# Tuning a nanobody against a RusA family endonuclease

The target is a bacterial RusA family crossover junction endodeoxyribonuclease. Its binding site is a helical stretch with acidic and aromatic side chains, flanked by loops. All structures and binding outcomes here come from computer prediction, not measurement.

Target sequence: MSKQIKLIIPMRVFPKPRPRQGKYGNFYTPRDEREDNLEGYFWQFCTENKLKLIDYCINLQCKFYVKGKAGMDLDNAAKSIWDCGKGILWKNDNQIKKSSEEFIEYSEKDKIEIIIKEIADAKNKIR

Starting nanobody: DVQLVESGGGLVQPGGSLRLSCAASESYLRGHSIAWYRQGPGEQRELVAVITTNGFTVYADSVKGRFTISRDNAKNMVYLLMSNLRPEDTAVYYCNRNWEEPWGQGTQVTVSS

The predicted pose of the binder on its target:
């Protein structure tokens, strides 16, 4: 009874912005317009497909198609997907029990492919 | 605790209009998408509309063409303008950044003759 959800997002993946020290010595992560755009695509997908917030365990598979070379670390690119997906696609990142990500460089177009597959979690299945 | 306050609900006749308000601090609005949700009697909470910090909007099919979400940066408000209201729009309406706890008290909208 495996469920699969596929999103194709026509944008270039981006690395999660790094924490920065503010004027008063505190650390913060700068707001990033690309995060807003990615979240917007996630919201649009959810409403078009009447997708409820995923509350079961998942395998998260990402392919980042980029023109030329990616120019960023893969884990930082993946972090953007995880952070933007939390609270929109899935409830909490601890639901992600398996993940995979890769760059597909020298692609004709930039795009983000996300496949979310249900994983049966035997520990939580009865409760 | 997030300080989002819903207001503007009330009793309205079918076909009427109502504007809901979501008040938030400037820093909260600048940093987050804001969504309106609703929960009818005995029903699960459902997404109604979203506006991102840069103004991109998304609507549930049930409200497209009737509801408009907007952001007023000068007043630090997010609004939901509801037009051509129907009895099935009767619900408690909530605003939030996403599905995360906690939820506010909401504002009741009742559409009845």
């Amino acid at each position: 009874m495996s469920k699969q959800i596929k999103l194709i997002i026509p944008m270039r993946v981006f690395p999660k912005p790094r924490p920065r020290q503010g004027k008063y010595g505190n650390f913060y992560t700068p707001r990033d317009e690309r995060e807003d755009n990615l979240e917007g695509y996630f919201w649009q997908f959810c409403t078009e497909n009447k997708l409820k917030l995923i509350d079961y365990c998942i395998n998260l598979q990402c392919k980042f198609y980029v023109k030329g070379k990616a120019g960023m670390d893969l884990d930082n690119a993946a972090k953007s997907i995880w952070d933007c997906g939390k609270g929109i696609l899935w409830k909490n990142d601890n639901q992600i029990k398996k993940s995979s990500e890769e760059f597909i460089e020298y692609s004709e177009k930039d795009k983000i492919e996300i496949i979310i597959k249900e994983i049966a979690d035997a520990k939580n299945k009865i409760r | 605790d997030v300080q989002l306050v819903e207001s503007g609900g009330g009793l309205v006749q079918p076909g009427g209009s109502l504007r809901l308000s979501c008040a938030a601090s400037e820093s909260y609005l600048r940093g987050h998408s804001i969504a309106w949700y609703r929960q009818g009697p005995g029903e699960q909470r459902e997404l109604v509309a979203v506006i991102t910090t840069n103004g991109f909007t998304v609507y549930a099919d049930s409200v497209k063409g009737r509801f408009t979400i907007s952001r007023d940066n000068a007043k630090n408000m997010v609004y939901l303008l509801m037009s051509n209201l129907r009895p099935e729009d009767t619900a408690v309406y909530y605003c939030n950044r996403n599905w995360e706890e906690p939820w506010g008290q909401g504002t009741q909208v009742t559409v009845s003759s």

Numbering runs sequentially along each chain, without an antibody scheme. Each candidate adds substitutions to the template, the best binder so far.

## Candidate 1

Q: Binder R30 grazes target R31, and binder F56 rests on target G40. Is the R30E, F56Q variant predicted to bind more tightly than the template?

A: No, less tightly. E30 makes no lasting contact, and Q56 only brushes target D36, N37 and G40. Glycine leaves a helix surface exposed, which a flat ring probably covers better than glutamine.

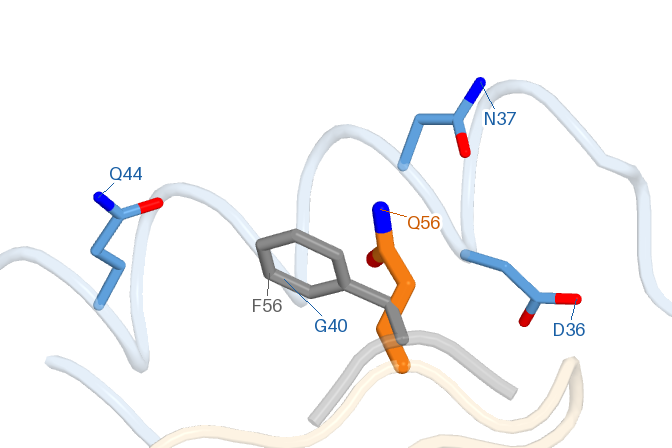
F56Q near target D36, N37 and G40, with the old side chain gray, the new one orange and target residues blue. Here and below, any dashes link polar atoms that lie close in one sampled model; the description keeps to bonds found in a majority of the models.

## Candidate 2

Q: Binder V50 sits against target W43, while binder Y59 skims target T47. Does predicted binding rise after V50L and Y59T?

A: No, it falls sharply, and no reliable pose emerges. Leucine may crowd the tryptophan, though Y59T could also contribute.

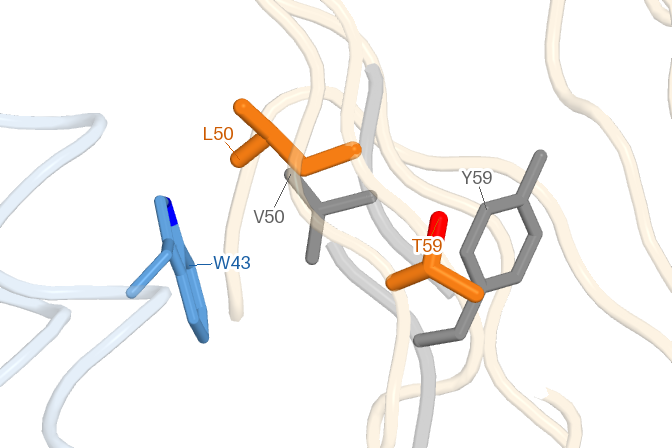
V50L and Y59T, shown with target W43.

## Candidate 3

Q: Binder S33 grazes target E39 and W43, and binder V50 meets W43. Binder W99 touches target L53 and hydrogen-bonds to G87, backbone to backbone. After S33K, V50Y and W99Y, how well should this binder bind?

A: Probably far less well. The model cannot place it confidently, perhaps because two enlarged side chains compete for room beside target W43.

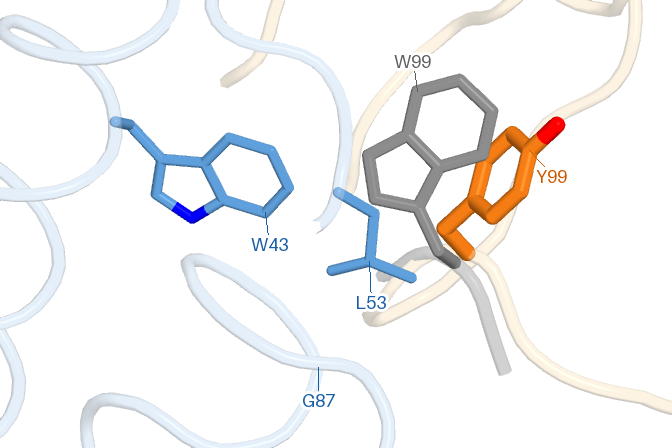
W99Y overlaid on the template's pose, near target W43, L53 and G87.

## Candidate 4

Q: Binder S33 and R97 both lightly touch target W43, and S33 also reaches target E39. Should I prioritize S33Y with R97H?

A: No, predicted binding falls. The pose is uncertain, so it is only a guess that new rings fit poorly beside the target's tryptophan.

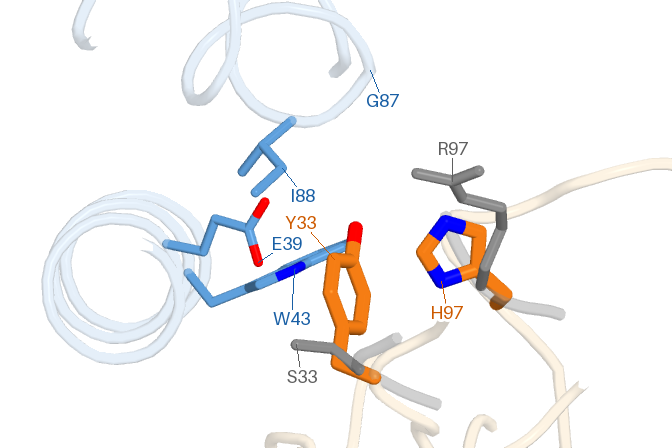
S33Y and R97H near target E39, W43 and G87.

## Candidate 5

Q: Binder G31 brushes target R31, and binder T53 touches and hydrogen-bonds to target D36. How do G31L and T53R alter recognition?

A: Predicted recognition improves, and this becomes the template. Binder L31 still only brushes target R31. Binder R53 forms a salt bridge with target D36 and lies against target R31. The attraction plausibly outweighs the repulsion between arginines, though neither substitution is tested alone.

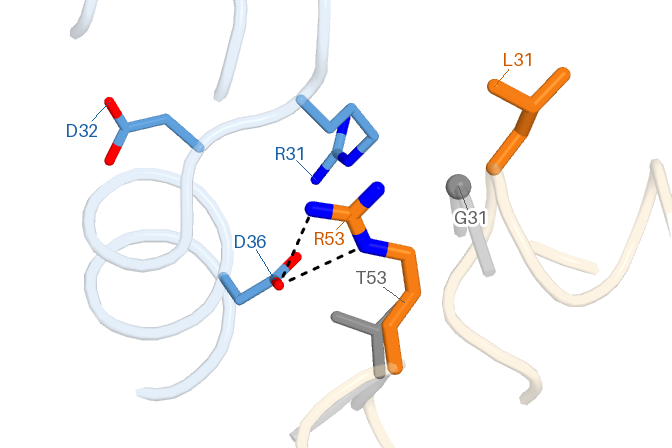
T53R and G31L near target R31, D32 and D36.

## Candidate 6

Q: Binder W99 contacts target W43 and L53 and bonds to G87's backbone; binder E100 leans on G87. Would ordering W99Q with E100A give me a better binder?

A: No, an equivalent one is predicted, so the template stays. Q99 keeps those contacts and adds hydrogen bonds to the backbones of target L51 and I88, while A100 leaves G87. Binder A35 gains contact with target W43, but binder N98 loses it, and binder N54 loses its bond to target N37. Gains and losses may cancel.

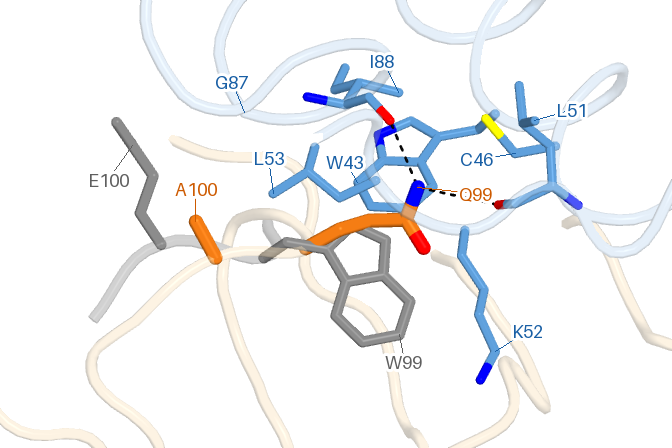
W99Q and E100A near target W43, L51, L53, G87 and I88.

## Candidate 7

Q: Binder V50 touches target W43, and binder V58 touches target W43, Q44 and T47. Is the V50I, V58I variant predicted to bind more tightly?

A: No, less tightly. Both isoleucines reach W43, but I58 trades T47 for target G40. Binder F56 loses G40, and binder N54 loses its bond to target N37. The extra methyl groups may disturb a close fit.

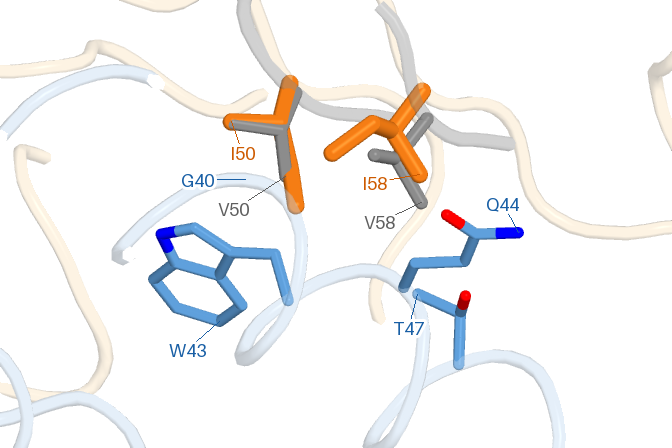
V58I and V50I beside target G40, W43, Q44 and T47.

## Candidate 8

Q: Binder T57 has no stable target contact, and binder E100 rests on target G87. Does predicted binding rise after T57I and E100A?

A: Yes, it rises, and both are carried forward. Neither new residue holds a contact. Binder W99 now presses against target G87, while binder R53 stops leaning on target R31. These small shifts do not clearly explain the gain.

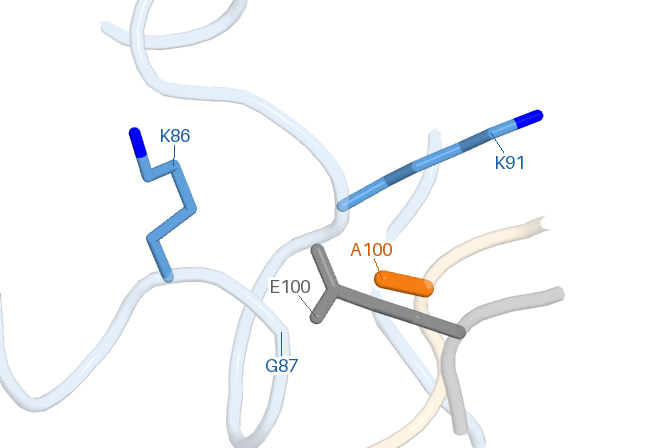
E100A near target K86, G87 and K91.

## Candidate 9

Q: Binder R53 now forms salt bridges with target E35 and D36 and a backbone hydrogen bond with target R31. Binder F56 covers target G40. After R53L and F56L, how well should this binder bind?

A: Probably less well. The leucine at 53 touches target R31 and D36 without those polar bonds, and L56 stays on G40. Losing the bonds, the ring or both could be responsible.

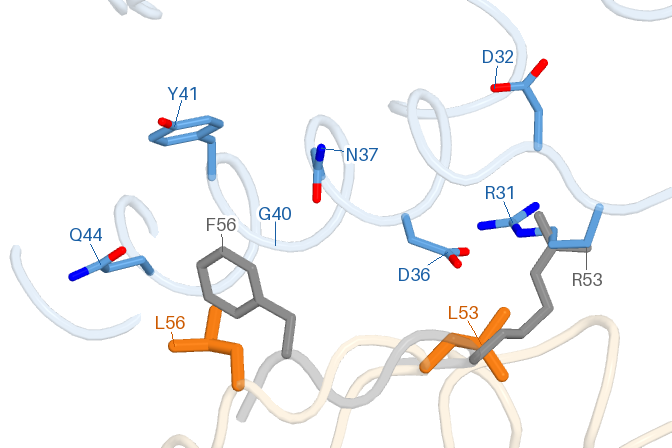
R53L and F56L near target R31, D36 and G40.

## Candidate 10

Q: Binder N54 touches target E33 and D36 and hydrogen-bonds to N37. Binder R97 grazes target W43, and binder N98 contacts W43 and G87. Should I prioritize N54D, R97N and N98S?

A: No, predicted binding falls steeply. D54 makes a backbone hydrogen bond with target D36 but brings two negative charges together, a likely penalty. N97 still grazes W43, S98 keeps only G87, and binder R53 loses its bond to target R31.

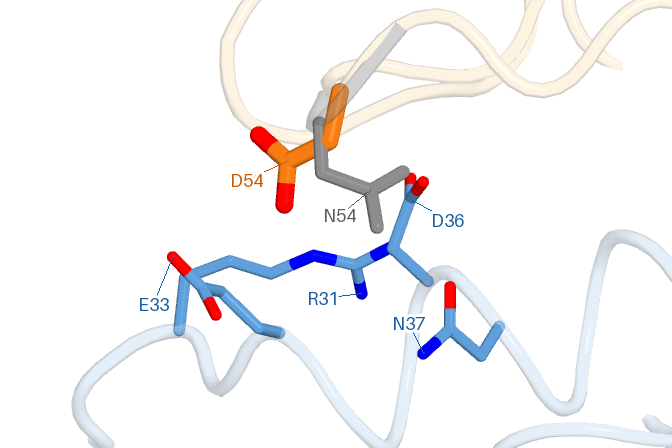
N54D near target E33, D36 and N37.

## Candidate 11

Q: Binder L31 skims target T29, binder R53 pairs with target E35 and D36, and binder N98 touches target W43 and G87. How do L31D, R53Y and N98T alter recognition?

A: Predicted recognition worsens greatly, with no dependable pose. The trio adds negative charge, removes salt bridges and puts a branched residue beside target W43; their effects cannot be separated.

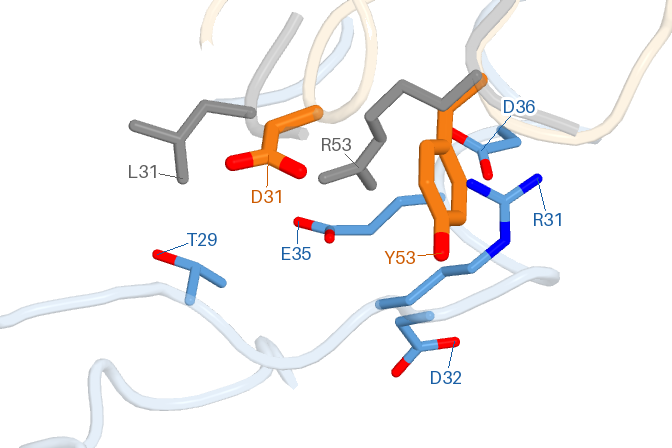
R53Y and L31D overlaid on the template's pose, near target T29, R31, E35 and D36.

## Candidate 12

Q: Binder N98 and W99 both contact target W43 and G87, and W99 also touches target L53. Would ordering N98G with W99R give me a better binder?

A: No, a worse one is predicted. R99 touches target W43, C46, L53 and I88 and bonds to the backbones of L51 and I88, but the backbone bond to G87 disappears. G98 makes only faint contact, and its flexibility may loosen the loop.

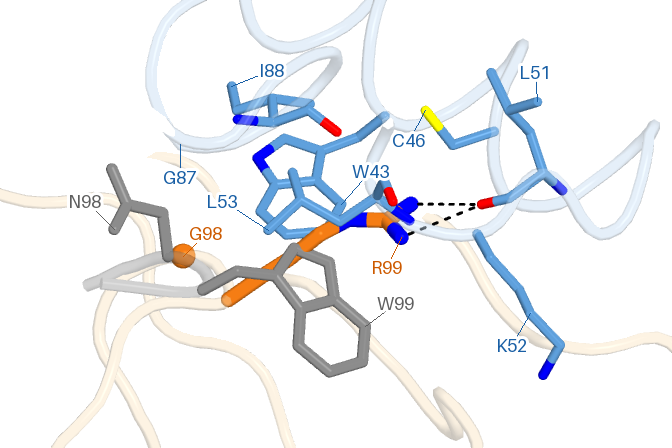
W99R and N98G near target W43, L51, G87 and I88.

## Candidate 13

Q: Binder R53 bonds to target R31, E35 and D36, and binder N98 lies against target W43 and G87. Is the R53K, N98L variant predicted to bind more tightly?

A: No, far less tightly, and its placement is unresolved. Lysine preserves the charge, so suspicion falls on its different bonding geometry or on the loss of N98.

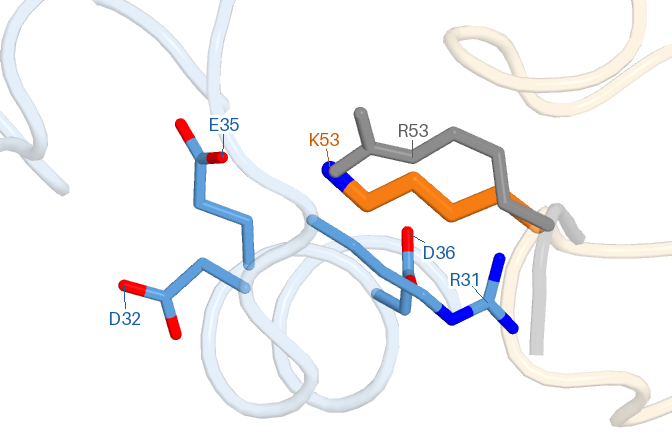
R53K overlaid on the template's pose, near target R31, E35 and D36.

## Candidate 14

Q: Binder V50 and N98 touch target W43, binder F56 covers target G40, and binder T52 brushes target D36 and G40. Does predicted binding rise after V50Y, T52R, F56L and N98Y?

A: No, it drops heavily, leaving no trustworthy pose. Two tyrosines beside target W43 may simply be too bulky.

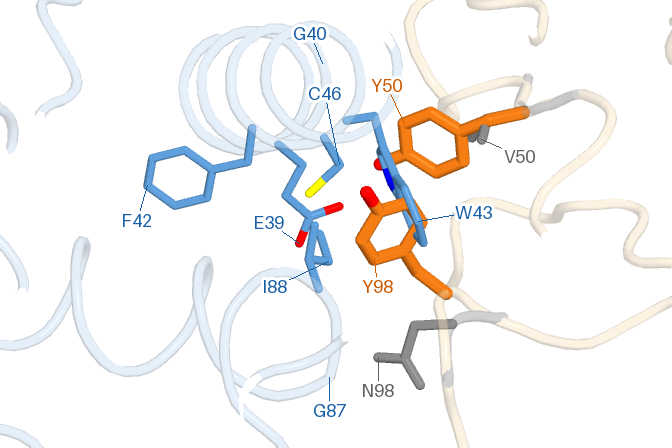
N98Y and V50Y overlaid on the template's pose, around target W43 and G87.

## Candidate 15

Q: Binder R30 has no persistent contact, and binder Y59 grazes target T47. After R30Y and Y59N, how well should this binder bind?

A: Probably less well. Y30 gains a backbone hydrogen bond with target R31, N59 still grazes T47, and binder S33 bonds to target E39. The contacts do not account for the decline.

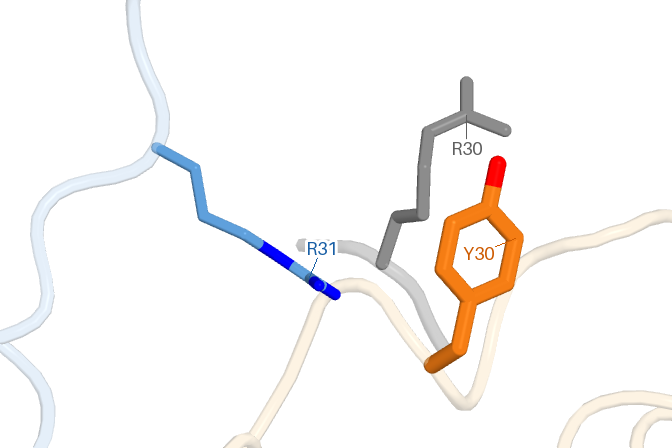
R30Y near target R31, with the template overlaid on the new pose.

## Candidate 16

Q: Binder Y28 and I34 make no steady contact. Binder N54 meets target E33, D36 and N37, and binder W99 meets target W43, L53 and G87. Should I prioritize Y28T, I34V, N54R and W99Q?

A: Yes, predicted binding rises, and all four enter the template. T28 and V34 remain out of contact. R54 touches target E33 and D36, with a backbone bond to D36. Q99 bonds to the backbones of target L51, G87 and I88, whose polar groups suit its amide.

Binder S33 and A35 gain contact with target W43 as binder N98 loses it. Binder T52 bonds to target D36, while binder R53 loses its packing there and its bond to target R31. W99Q gave no net gain in candidate 6, so it cannot take sole credit.

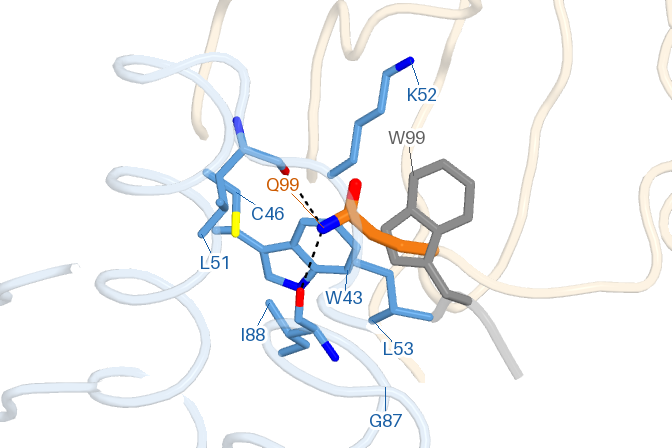
W99Q near target W43, L51, L53, G87 and I88.

## Candidate 17

Q: Binder S33 and V50 touch target W43, binder T52 hydrogen-bonds to target D36, and binder N98 touches target G87. How do S33D, V50L, T52H and N98H alter recognition?

A: Predicted recognition worsens markedly, and no convincing pose is found. D33 may repel target E39, while the other, larger side chains may crowd the interface.

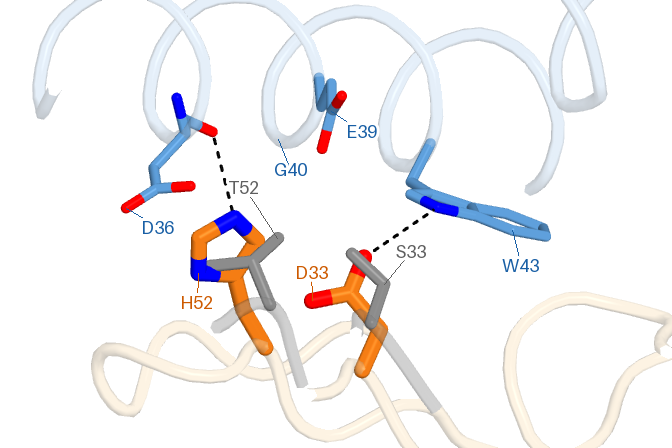
T52H and S33D near target D36, E39 and W43.

## Candidate 18

Q: Binder L29 holds no contact. Binder R53 forms a salt bridge with target E39 but sits near the like charge of target R31. Binder R54 touches target E33 and D36. Would ordering L29S, R53Y and R54L give me a better binder?

A: Yes, a better one is predicted, and it becomes the template. S29 makes no contact. Y53 and L54 both lie against target R31 and keep their backbone bonds with D36. Binder S33 bonds to target E39, and binder T52 settles against D36. Neutral side chains may cover R31 without repulsion. R53Y also appeared in unfavorable candidate 11, so its effect probably depends on the accompanying substitutions.

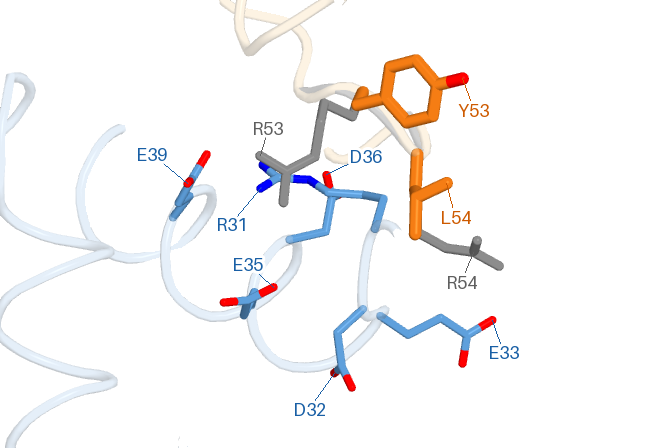
R54L and R53Y near target R31, E33, D36 and E39.

## The resulting design

Candidate 18 is the best overall, with a confidently modelled interface and far better predicted binding than the start. It carries Y28T, L29S, G31L, I34V, T53Y, N54L, T57I, W99Q and E100A.

Final nanobody: DVQLVESGGGLVQPGGSLRLSCAASESTSRLHSVAWYRQGPGEQRELVAVITYLGFIVYADSVKGRFTISRDNAKNMVYLLMSNLRPEDTAVYYCNRNQAEPWGQGTQVTVSS

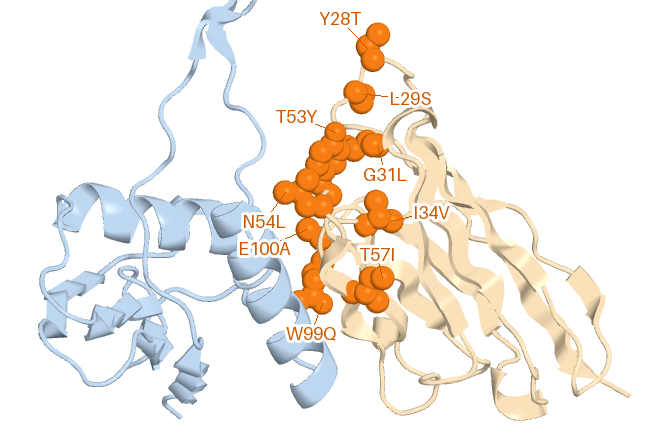
The final complex, with the target pale blue, the binder pale orange and side chains that differ from the start as orange spheres.

## What this target wants

The predictions favor compact side chains around target W43: binder S33, A35 and V50, supported by L47 and V58. They also favor keeping binder F56 over target G40 and binder N98 against target G87. At binder position 99, glutamine can touch target W43 and L53 while bonding to nearby loop backbone.

Near target R31 and D36, the preferred combination is binder T52 as a hydrogen-bonding partner, with Y53 and L54 supplying packing and backbone bonds. A salt bridge from position 53 appears dispensable.

The predictions discourage extra bulk at binder positions 33, 50 and 52, acidic residues at 33 and 54, and replacing F56 or N98. Since substitutions always came in groups, these preferences remain inferences.